The starting design was a 113-residue nanobody directed against a toxin from Hyphomonas, and it sat across a mostly helical face of the toxin and an adjoining N-terminal strand. All structures and binding effects described here were inferred by computation, not observed in experiments.

Toxin sequence: MNIDFSREAEADIAAINRNGIRLFGVQQAQKYATEMAEAFRFIAEYPLASPVRNELDRPVRVRLFGSHVILYEIREEVALILRIRHGHEDWSAD

Starting nanobody sequence: DVQLQASGGGSVQAGGSLRLSCVASQNVYLFVIVGWYRQVPGSQRERVALIIANLIINAGSVEGRFTISRDNAKNSIYLQMNNLKPEDSAVYYCRAINDGEYWGQGTQVTVSS

In silico complex, binder last:
């Protein structure tokens, strides 16, 4: 399945990488970015494998990697990455 | 502190090819996101292709026609554009992200029927 990113998801990736460089250095941030890209590949290959989170009042699928949560949905045979949030954030209270 | 220099634009007939280049002042593998975007007057800048770490993503409208790449030895990011169409006419911008977000100055691509 093809994968796409919202503008908000691109900004989330950029912020995660910038903060990772600042806190842990370039090498650790690059390793984390590679793990994140592997999670995106998994979503593209197995878009239905991740659970739907019903407490969000919409059919948003959730994939964990590291300390972050990838929120995505399937639209017209595209896996659309909506947000990438830190695991402690209360994104379920929309 | 990071400089991106875009080049390779020009005029070409439909069906033709162009290769855009973007030379960075730092090694390009150090950026978590590198990409090409395009903008026509009166519209928002739209994503054409990205590399996120080692993942390549193309816009559906250019799938199979455009190929993004990077060359660490030359500190360069490329966009190979094949089978160009008039709707591909735009200013193309390279983008790179590591500790900050950086944009090239743009290069014009014009495709005539």
């Amino acid at each position: 399945m093809n994968i796409d990113f919202s503008r908000e998801a691109e900004a989330d990736i950029a912020a995660i990488n910038r903060n990772g460089i600042r806190l842990f250095g370039v090498q650790q941030a690059q390793k984390y970015a590679t793990e994140m890209a592997e999670a995106f590949r998994f979503i593209a290959e197995y878009p239905l494998a991740s659970p739907v989170r019903n407490e969000l009042d919409r059919p948003v699928r959730v994939r964990l990697f590291g300390s972050h949560v990838i929120l995505y949905e399937i639209r017209e045979e595209v896996a659309l990455i909506l947000r990438i949030r830190h695991g402690h954030e209360d994104w379920s209270a929309d | 502190d990071v400089q991106l220099q875009a080049s390779g634009g020009g005029s070409v007939q439909a069906g033709g090819s162009l290769r855009l280049s973007c030379v960075a002042s730092q090694n390009v593998y150090l950026f978590v996101i590198v990409g090409w975007y395009r903008q026509v007057p009166g519209s928002q800048r739209e994503r054409v292709a990205l590399i996120i770490a080692n993942l390549i993503i193309n816009a559906g409208s250019v799938e199979g026609r455009f190929t993004i790449s990077r060359d660490n030895a030359k500190n360069s990011i490329y966009l190979q554009m094949n089978n160009l169409k008039p709707e591909d006419s735009a200013v193309y911008y390279c983008r790179a992200i590591n500790d900050g977000e950086y944009w090239g100055q743009g290069t014009q691509v014009t495709v005539s029927s």

Residues were numbered sequentially along each chain, without an antibody numbering scheme. Toxin residues are labelled as such; all others belong to the nanobody. In CDR2, Ile52, Leu55 and Ile57 covered a hydrophobic patch formed by toxin Phe5, Ile13 and Phe40, while Asn54 hydrogen-bonded to toxin Arg41. CDR1 and CDR3 lay against the helix running from toxin Glu10 to Ile21. Framework Arg47 formed salt bridges with toxin Asp4 and Glu10, and Arg95 of CDR3 also paired with the latter. Each design was compared with the parent sequence, meaning the best up to that point.

The first design carried L30T, at a CDR1 leucine that only grazed toxin Val26 and Gln30. The mutation was predicted to be tolerated, and the parent sequence was kept. Threonine packed against toxin Gln30 and hydrogen-bonded to it, but the backbone of Tyr29 lost its bond to the same residue, so the two changes may have cancelled.

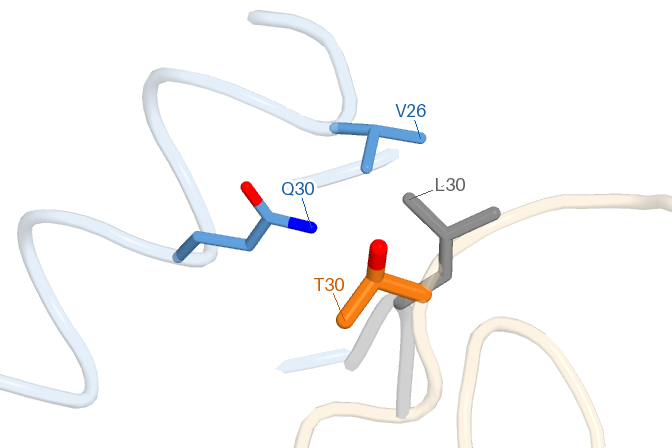
L30T near toxin Val26 and Gln30, with the old side chain in gray, the new one in orange and toxin residues in blue. The close-ups each come from a single predicted structure, whose polar contacts are dashed; the text follows the consensus of the predictions, so the two can differ.

N54F replaced the CDR2 asparagine that held toxin Arg41 through backbone and side-chain hydrogen bonds. The design ranked worse. Phenylalanine rested on toxin Thr34 without those bonds, and framework Tyr37 lost its hydrogen bond to toxin Glu10. Added nonpolar surface was apparently a poor exchange for polar contact with the arginine.

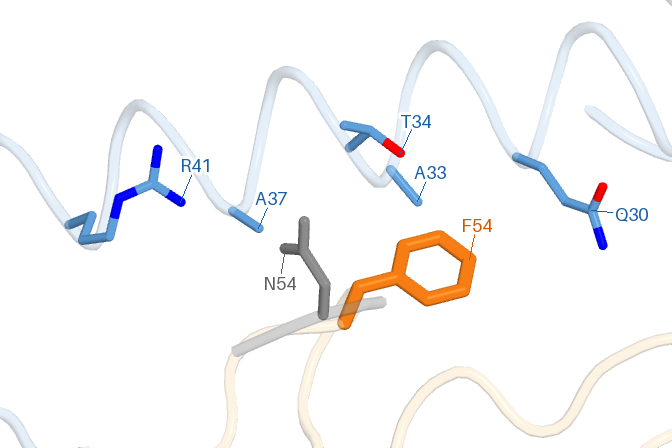
N54F with toxin Thr34, Ala37 and Arg41.

The neighboring Leu55, which packed against toxin Phe40 and Arg41, was changed by L55D. Predicted affinity decreased. Aspartate touched toxin Ala37 and formed a salt bridge with toxin Arg41, but Asn54 lost its bonds to that arginine. The ion pair probably could not repay both this loss and the placement of a charge beside a hydrophobic patch.

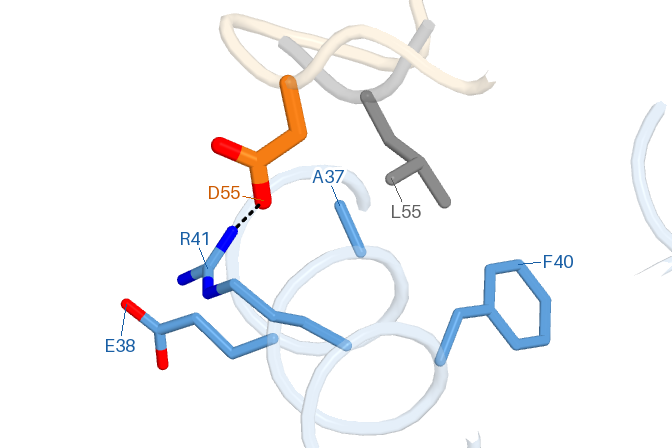
L55D with toxin Ala37, Phe40 and Arg41.

L30S shortened the leucine lying loosely beside toxin Val26 and Gln30. The calculation showed no real preference, and the mutation was not retained. Serine only brushed toxin Gln30, which, together with the threonine result, suggested that this side chain contributed little.

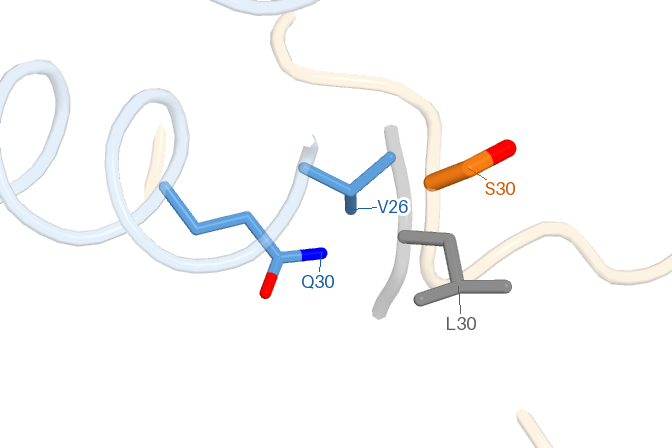
L30S with toxin Val26 and Gln30.

In L50F+D99Y, aromatic rings replaced Leu50 of CDR2, in marginal contact with toxin Glu10, and Asp99 of CDR3, which lay against toxin Ile21. The design ranked level with the parent sequence, which remained in place. Phe50 reached toxin Phe5 and Tyr99 packed on toxin Arg18, while Asn54 lost a hydrogen bond to toxin Arg41, perhaps offsetting the new packing.

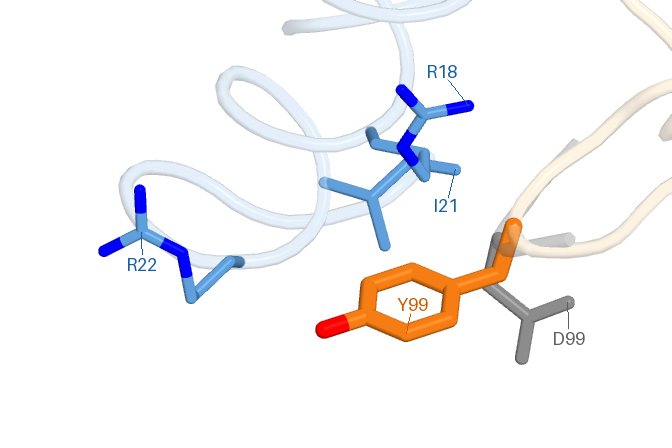
D99Y with toxin Arg18, Ile21 and Arg22.

L55V put a smaller, branched side chain in place of the leucine on toxin Phe40 and Arg41. It was predicted to be tolerated, without displacing the parent sequence. Valine packed on toxin Ala37 and Arg41, and Ile57 gained contact with toxin Ile3, although Asn54 gave up a hydrogen bond. Remaining aliphatic seemed to matter more here than reaching toxin Phe40.

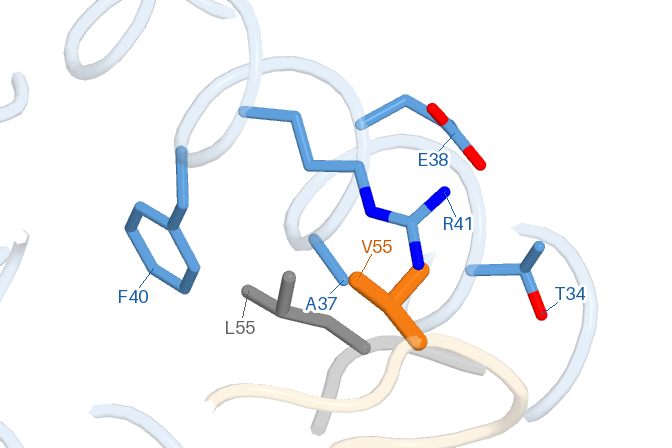
L55V with toxin Ala37, Phe40 and Arg41.

I52T+D99S altered Ile52, seated on toxin Phe5 and Ile13, and Asp99, next to toxin Ile21. This pair was disfavored by the calculation. Ser99 preserved the contact with toxin Ile21, whereas Thr52 left toxin Phe5 and only skimmed toxin Ile13 and Ala37. A hydroxyl in the hydrophobic patch was the likelier cause, though neither mutation was tested alone.

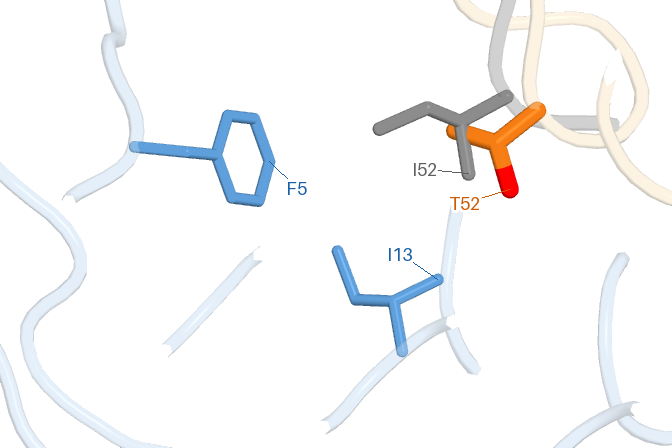
I52T with toxin Phe5 and Ile13.

I52V+N98D changed the same isoleucine on toxin Phe5 and Ile13, along with Asn98 of CDR3, which made a backbone hydrogen bond to toxin Asn17. Predicted affinity increased, and this design became the parent sequence. Val52 kept both hydrophobic partners and added toxin Phe40, while Asp98 formed a salt bridge with toxin Arg18. The interface also shifted: Val32, Ile33 and Asn54 gained packing, Tyr29 and Tyr37 lost their hydrogen bonds, and Arg47 parted from toxin Glu10. A closer hydrophobic fit, the new ion pair or both could have been responsible.

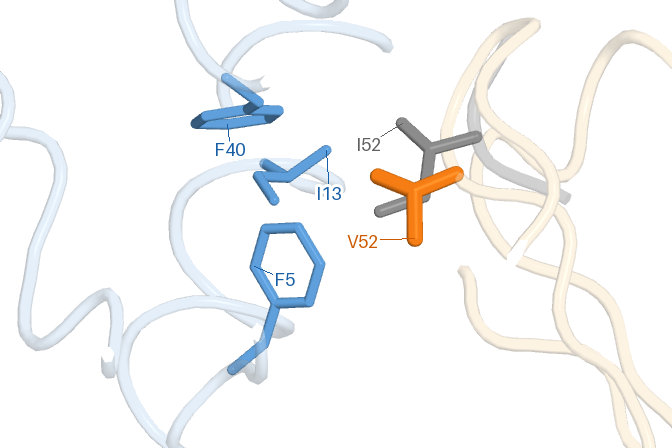
I52V with toxin Phe5, Ile13 and Phe40.

Y29R replaced a CDR1 tyrosine that by then made only glancing contact with toxin Asn17. Predicted affinity was essentially unchanged, so the tyrosine stayed. Arginine found no stable partner and Asn54 lost its packing on toxin Thr34, neither of which appeared to matter much.

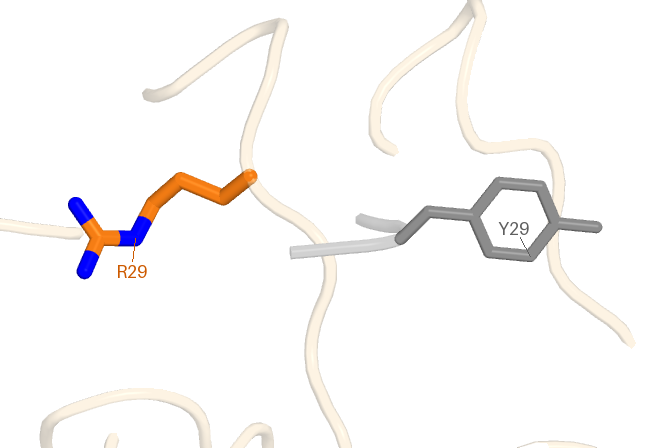
Y29R, with the earlier nanobody superimposed on the new pose and no toxin residue near enough to draw.

L30W+L55K+I57L+R95K involved Leu30, lightly touching toxin Asn17; Leu55, on toxin Phe40 and Arg41; Ile57, on toxin Ile3 and Phe5; and Arg95, paired with toxin Glu10 but close to toxin Arg7. The combination was predicted to be damaging. Leu57 and Lys95 preserved the packing and the ion pair, respectively, but Trp30 made no lasting contact, Lys55 scarcely reached toxin Arg41, and Asp98 lost its salt bridge. A positive charge facing the arginine at the expense of leucine packing was a plausible, though unisolated, cause.

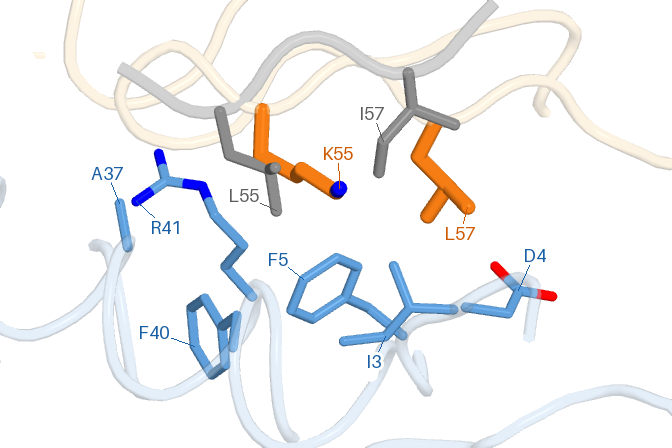
L55K and I57L with toxin Ile3, Phe5, Phe40 and Arg41.

L55Y introduced an aromatic ring where leucine met toxin Phe40 and Arg41. It was expected to reduce affinity. Tyrosine kept both contacts and added toxin Ala37, yet Asn54 came away from toxin Thr34 and the salt bridge between Asp98 and toxin Arg18 disappeared. The bulkier side chain may have nudged the nanobody enough to disturb the far side of the interface.

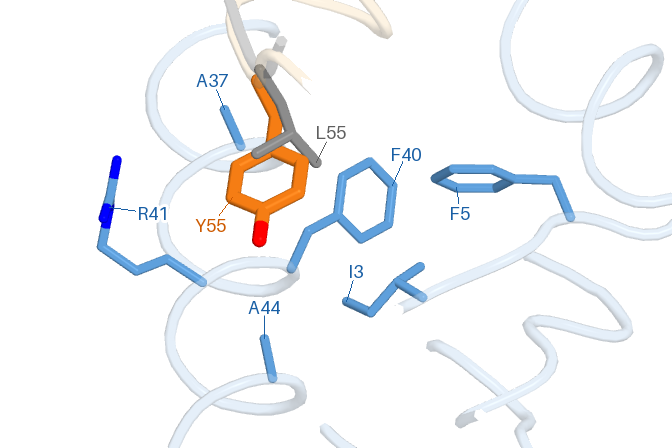
L55Y with toxin Phe5, Ala37, Phe40 and Arg41.

Y29L again exchanged the tyrosine at the edge of toxin Asn17. This design ranked better and was adopted as the parent sequence. Leucine made only faint contact with toxin Gln30, and Asn54 no longer packed on toxin Thr34, so the contacts did not explain the gain.

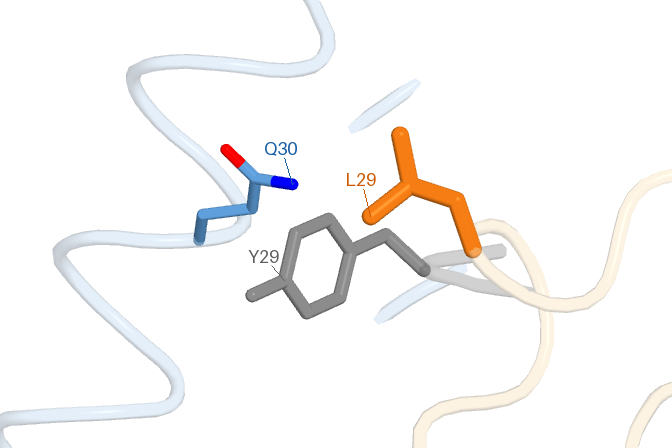
Y29L with toxin Gln30.

N54D placed a negative charge on the residue whose backbone hydrogen-bonded to toxin Arg41. The calculation disfavored it. Aspartate kept that bond and added a salt bridge to the arginine, which left the result without an evident explanation in the contacts. The cost of removing water from a carboxylate was one possibility.

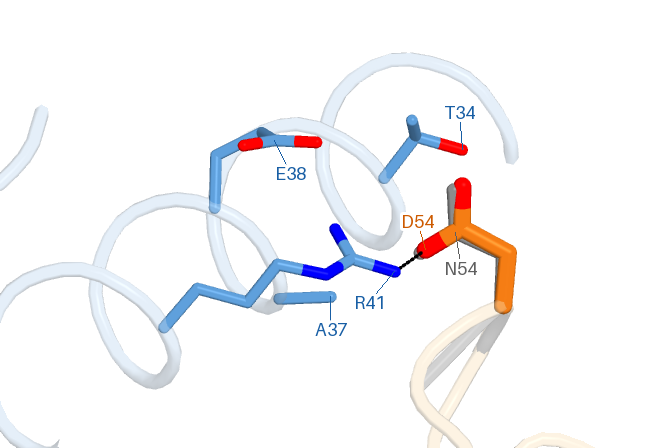
N54D with toxin Ala37, Glu38 and Arg41.

L29W+V32D+N54Q+I57M changed Leu29, just touching toxin Gln30; Val32, packed on toxin Ile13, Ala14 and Asn17; Asn54, bonded to toxin Arg41; and Ile57, on toxin Ile3 and Phe5. The design ranked far worse. No reliable binding arrangement emerged, so new contacts could not be assigned. Pressing a charge against the largely nonpolar helix surface at position 32 was a reasonable suspect, but any of the mutations could have contributed.

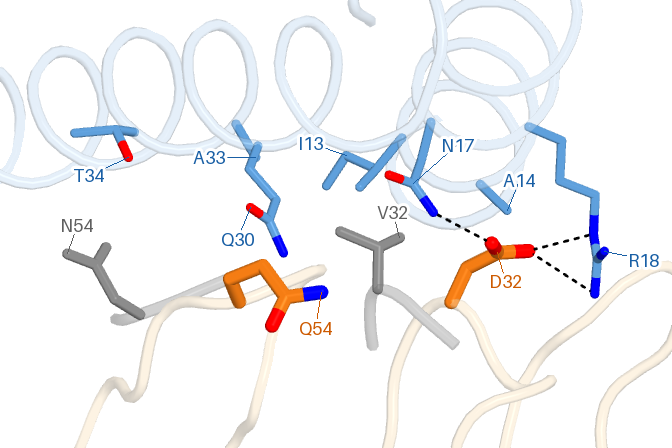
V32D and N54Q with toxin Ile13, Ala14, Asn17 and Thr34.

L55N+N58H+D98N+E101G affected Leu55 on toxin Phe40 and Arg41, the non-contacting Asn58, and the CDR3 residues Asp98 and Glu101, which paired with toxin Arg18 and Arg7, respectively. Predicted affinity decreased sharply. Both salt bridges vanished, Asn55 packed only on toxin Ala37, His58 stayed clear of the toxin, and Val52 lost toxin Ile13. New contacts from Tyr37, Ile97 and Asp99 evidently did not make up for the combined loss of charge pairing and hydrophobic cover.

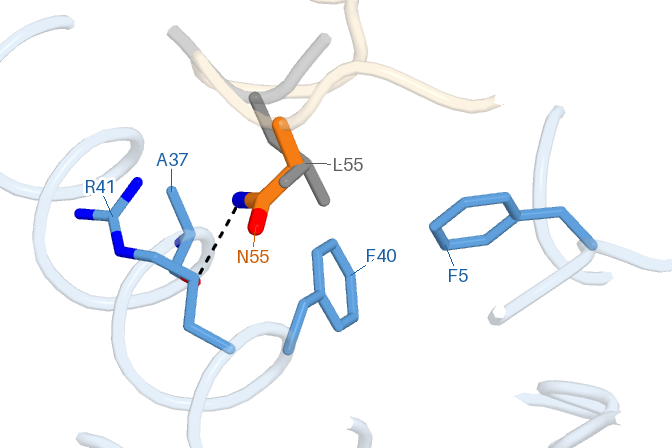
L55N with toxin Phe5, Ala37, Phe40 and Arg41.

R95K+D98S altered the residues that formed salt bridges with toxin Glu10 and Arg18, respectively. It was predicted to be strongly damaging. Lys95 maintained its ion pair, but Ser98 only grazed toxin Ala14, Asn17 and Arg18, and Val32, Ile33 and Val52 each lost some packing. The result was consistent with Asp98 helping to anchor the pose, although a contribution from the lysine could not be excluded.

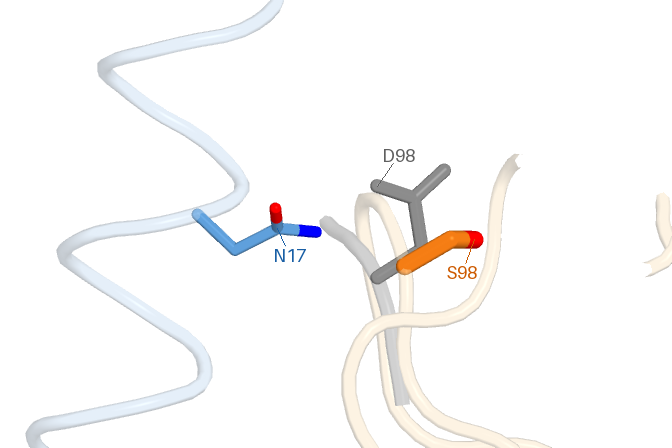
D98S near toxin Asn17, with the earlier nanobody superimposed on the new pose.

L50I+L55T placed β-branched residues at Leu50, now resting on toxin Phe5, and Leu55, on toxin Phe40 and Arg41. The pair was heavily disfavored by the calculation. Ile50 still met toxin Phe5, but Thr55 retreated to toxin Ala37, packing by Val32, Ile33 and Val52 diminished, and Glu101 approached the like-charged toxin Glu10. Since the similarly shaped valine had been tolerated at position 55 in an earlier parent sequence, the threonine hydroxyl was a likely factor, though L50I may have shared the cost.

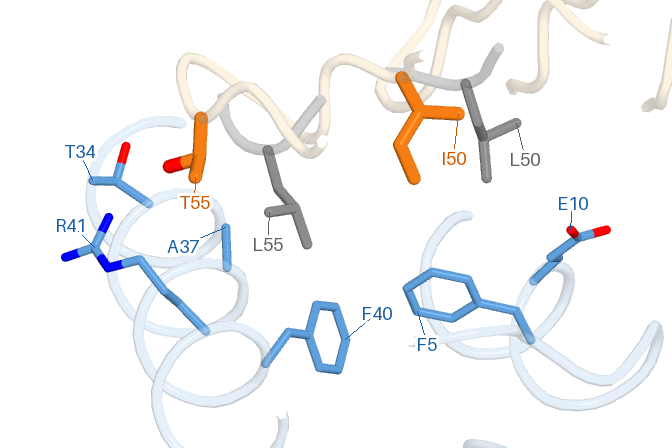
L55T and L50I with toxin Phe5, Glu10, Ala37, Phe40 and Arg41.

I33V+V34L+N58Y+I97L changed Ile33, on toxin Glu10 and Ile13, and Ile97, on toxin Glu10, together with Val34 and Asn58, neither of which had a steady toxin partner. The set was expected to enhance affinity and was carried forward as the parent sequence. Val33 kept its contacts, Leu97 extended to toxin Ala14 as Val32 left it, and Leu34 and Tyr58 remained out of contact. Arg47 recovered its salt bridge with toxin Glu10, and Leu55 reached toxin Phe5. These small changes in shape may have seated the nanobody better, but no single mutation could be credited.

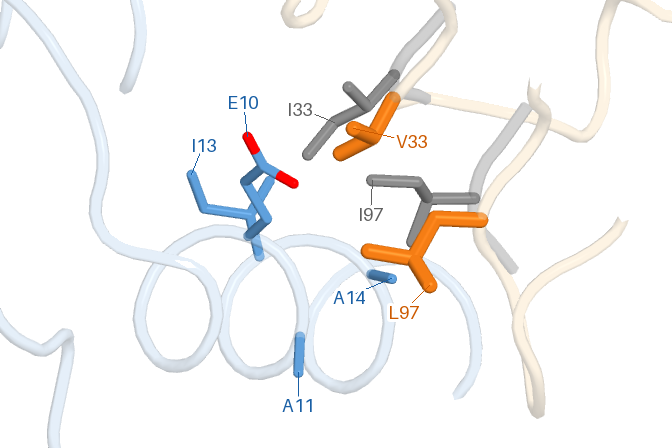
I33V and I97L with toxin Glu10, Ile13 and Ala14.

N54D was then applied to this background, in which Asn54 bonded to toxin Arg41 through both backbone and side chain. It was predicted to be tolerated but brought no advantage, and asparagine was retained. Aspartate kept the backbone bond and formed a salt bridge with the arginine, while lying near the like-charged toxin Glu38. Attraction and repulsion may have balanced; in neither background did the charge improve on the amide.

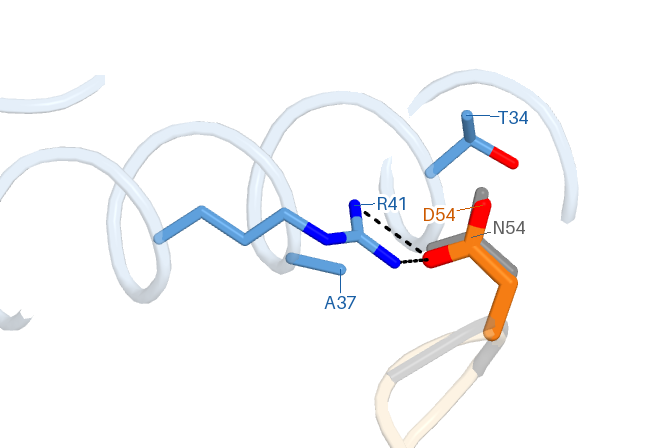
N54D with toxin Thr34, Ala37 and Arg41.

The best design overall was therefore Y29L+I33V+V34L+I52V+N58Y+I97L+N98D. It ranked far better than the starting nanobody, and its interface was predicted with confidence.

Final nanobody sequence: DVQLQASGGGSVQAGGSLRLSCVASQNVLLFVVLGWYRQVPGSQRERVALIVANLIIYAGSVEGRFTISRDNAKNSIYLQMNNLKPEDSAVYYCRALDDGEYWGQGTQVTVSS

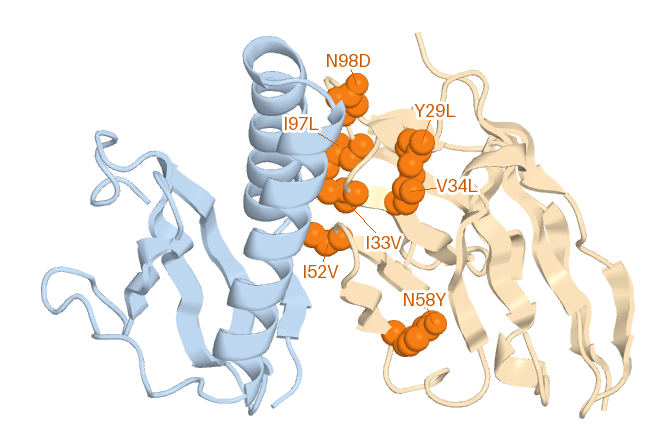
The final complex, with the toxin in pale blue, the nanobody in pale orange and side chains differing from the start as orange spheres.

Taken together, the predictions favored moderately sized aliphatic side chains over the hydrophobic patch of toxin Ile3, Phe5, Ile13 and Phe40, supplied by Leu50, Val52, Leu55 and Ile57. Val32, Val33 and Leu97 continued this cover along the helix from toxin Glu10 to Asn17. Around it, the preferred design matched the toxin's charges, with Arg47 facing toxin Asp4 and Glu10, Arg95 facing toxin Glu10, Asp98 facing toxin Arg18 and Glu101 facing toxin Arg7. Toxin Arg41 was served at least as well by hydrogen bonds from a neutral Asn54 as by an added salt bridge. Positions 29 and 30 accepted varied side chains, with leucine favored at 29. The calculations argued against an aromatic ring at 54 or 55 and an acid at 55. On the less direct evidence of combined mutations, they also argued against polar or charged residues at 32, 52 and 55, and against giving up the CDR3 acids that paired with the toxin's arginines.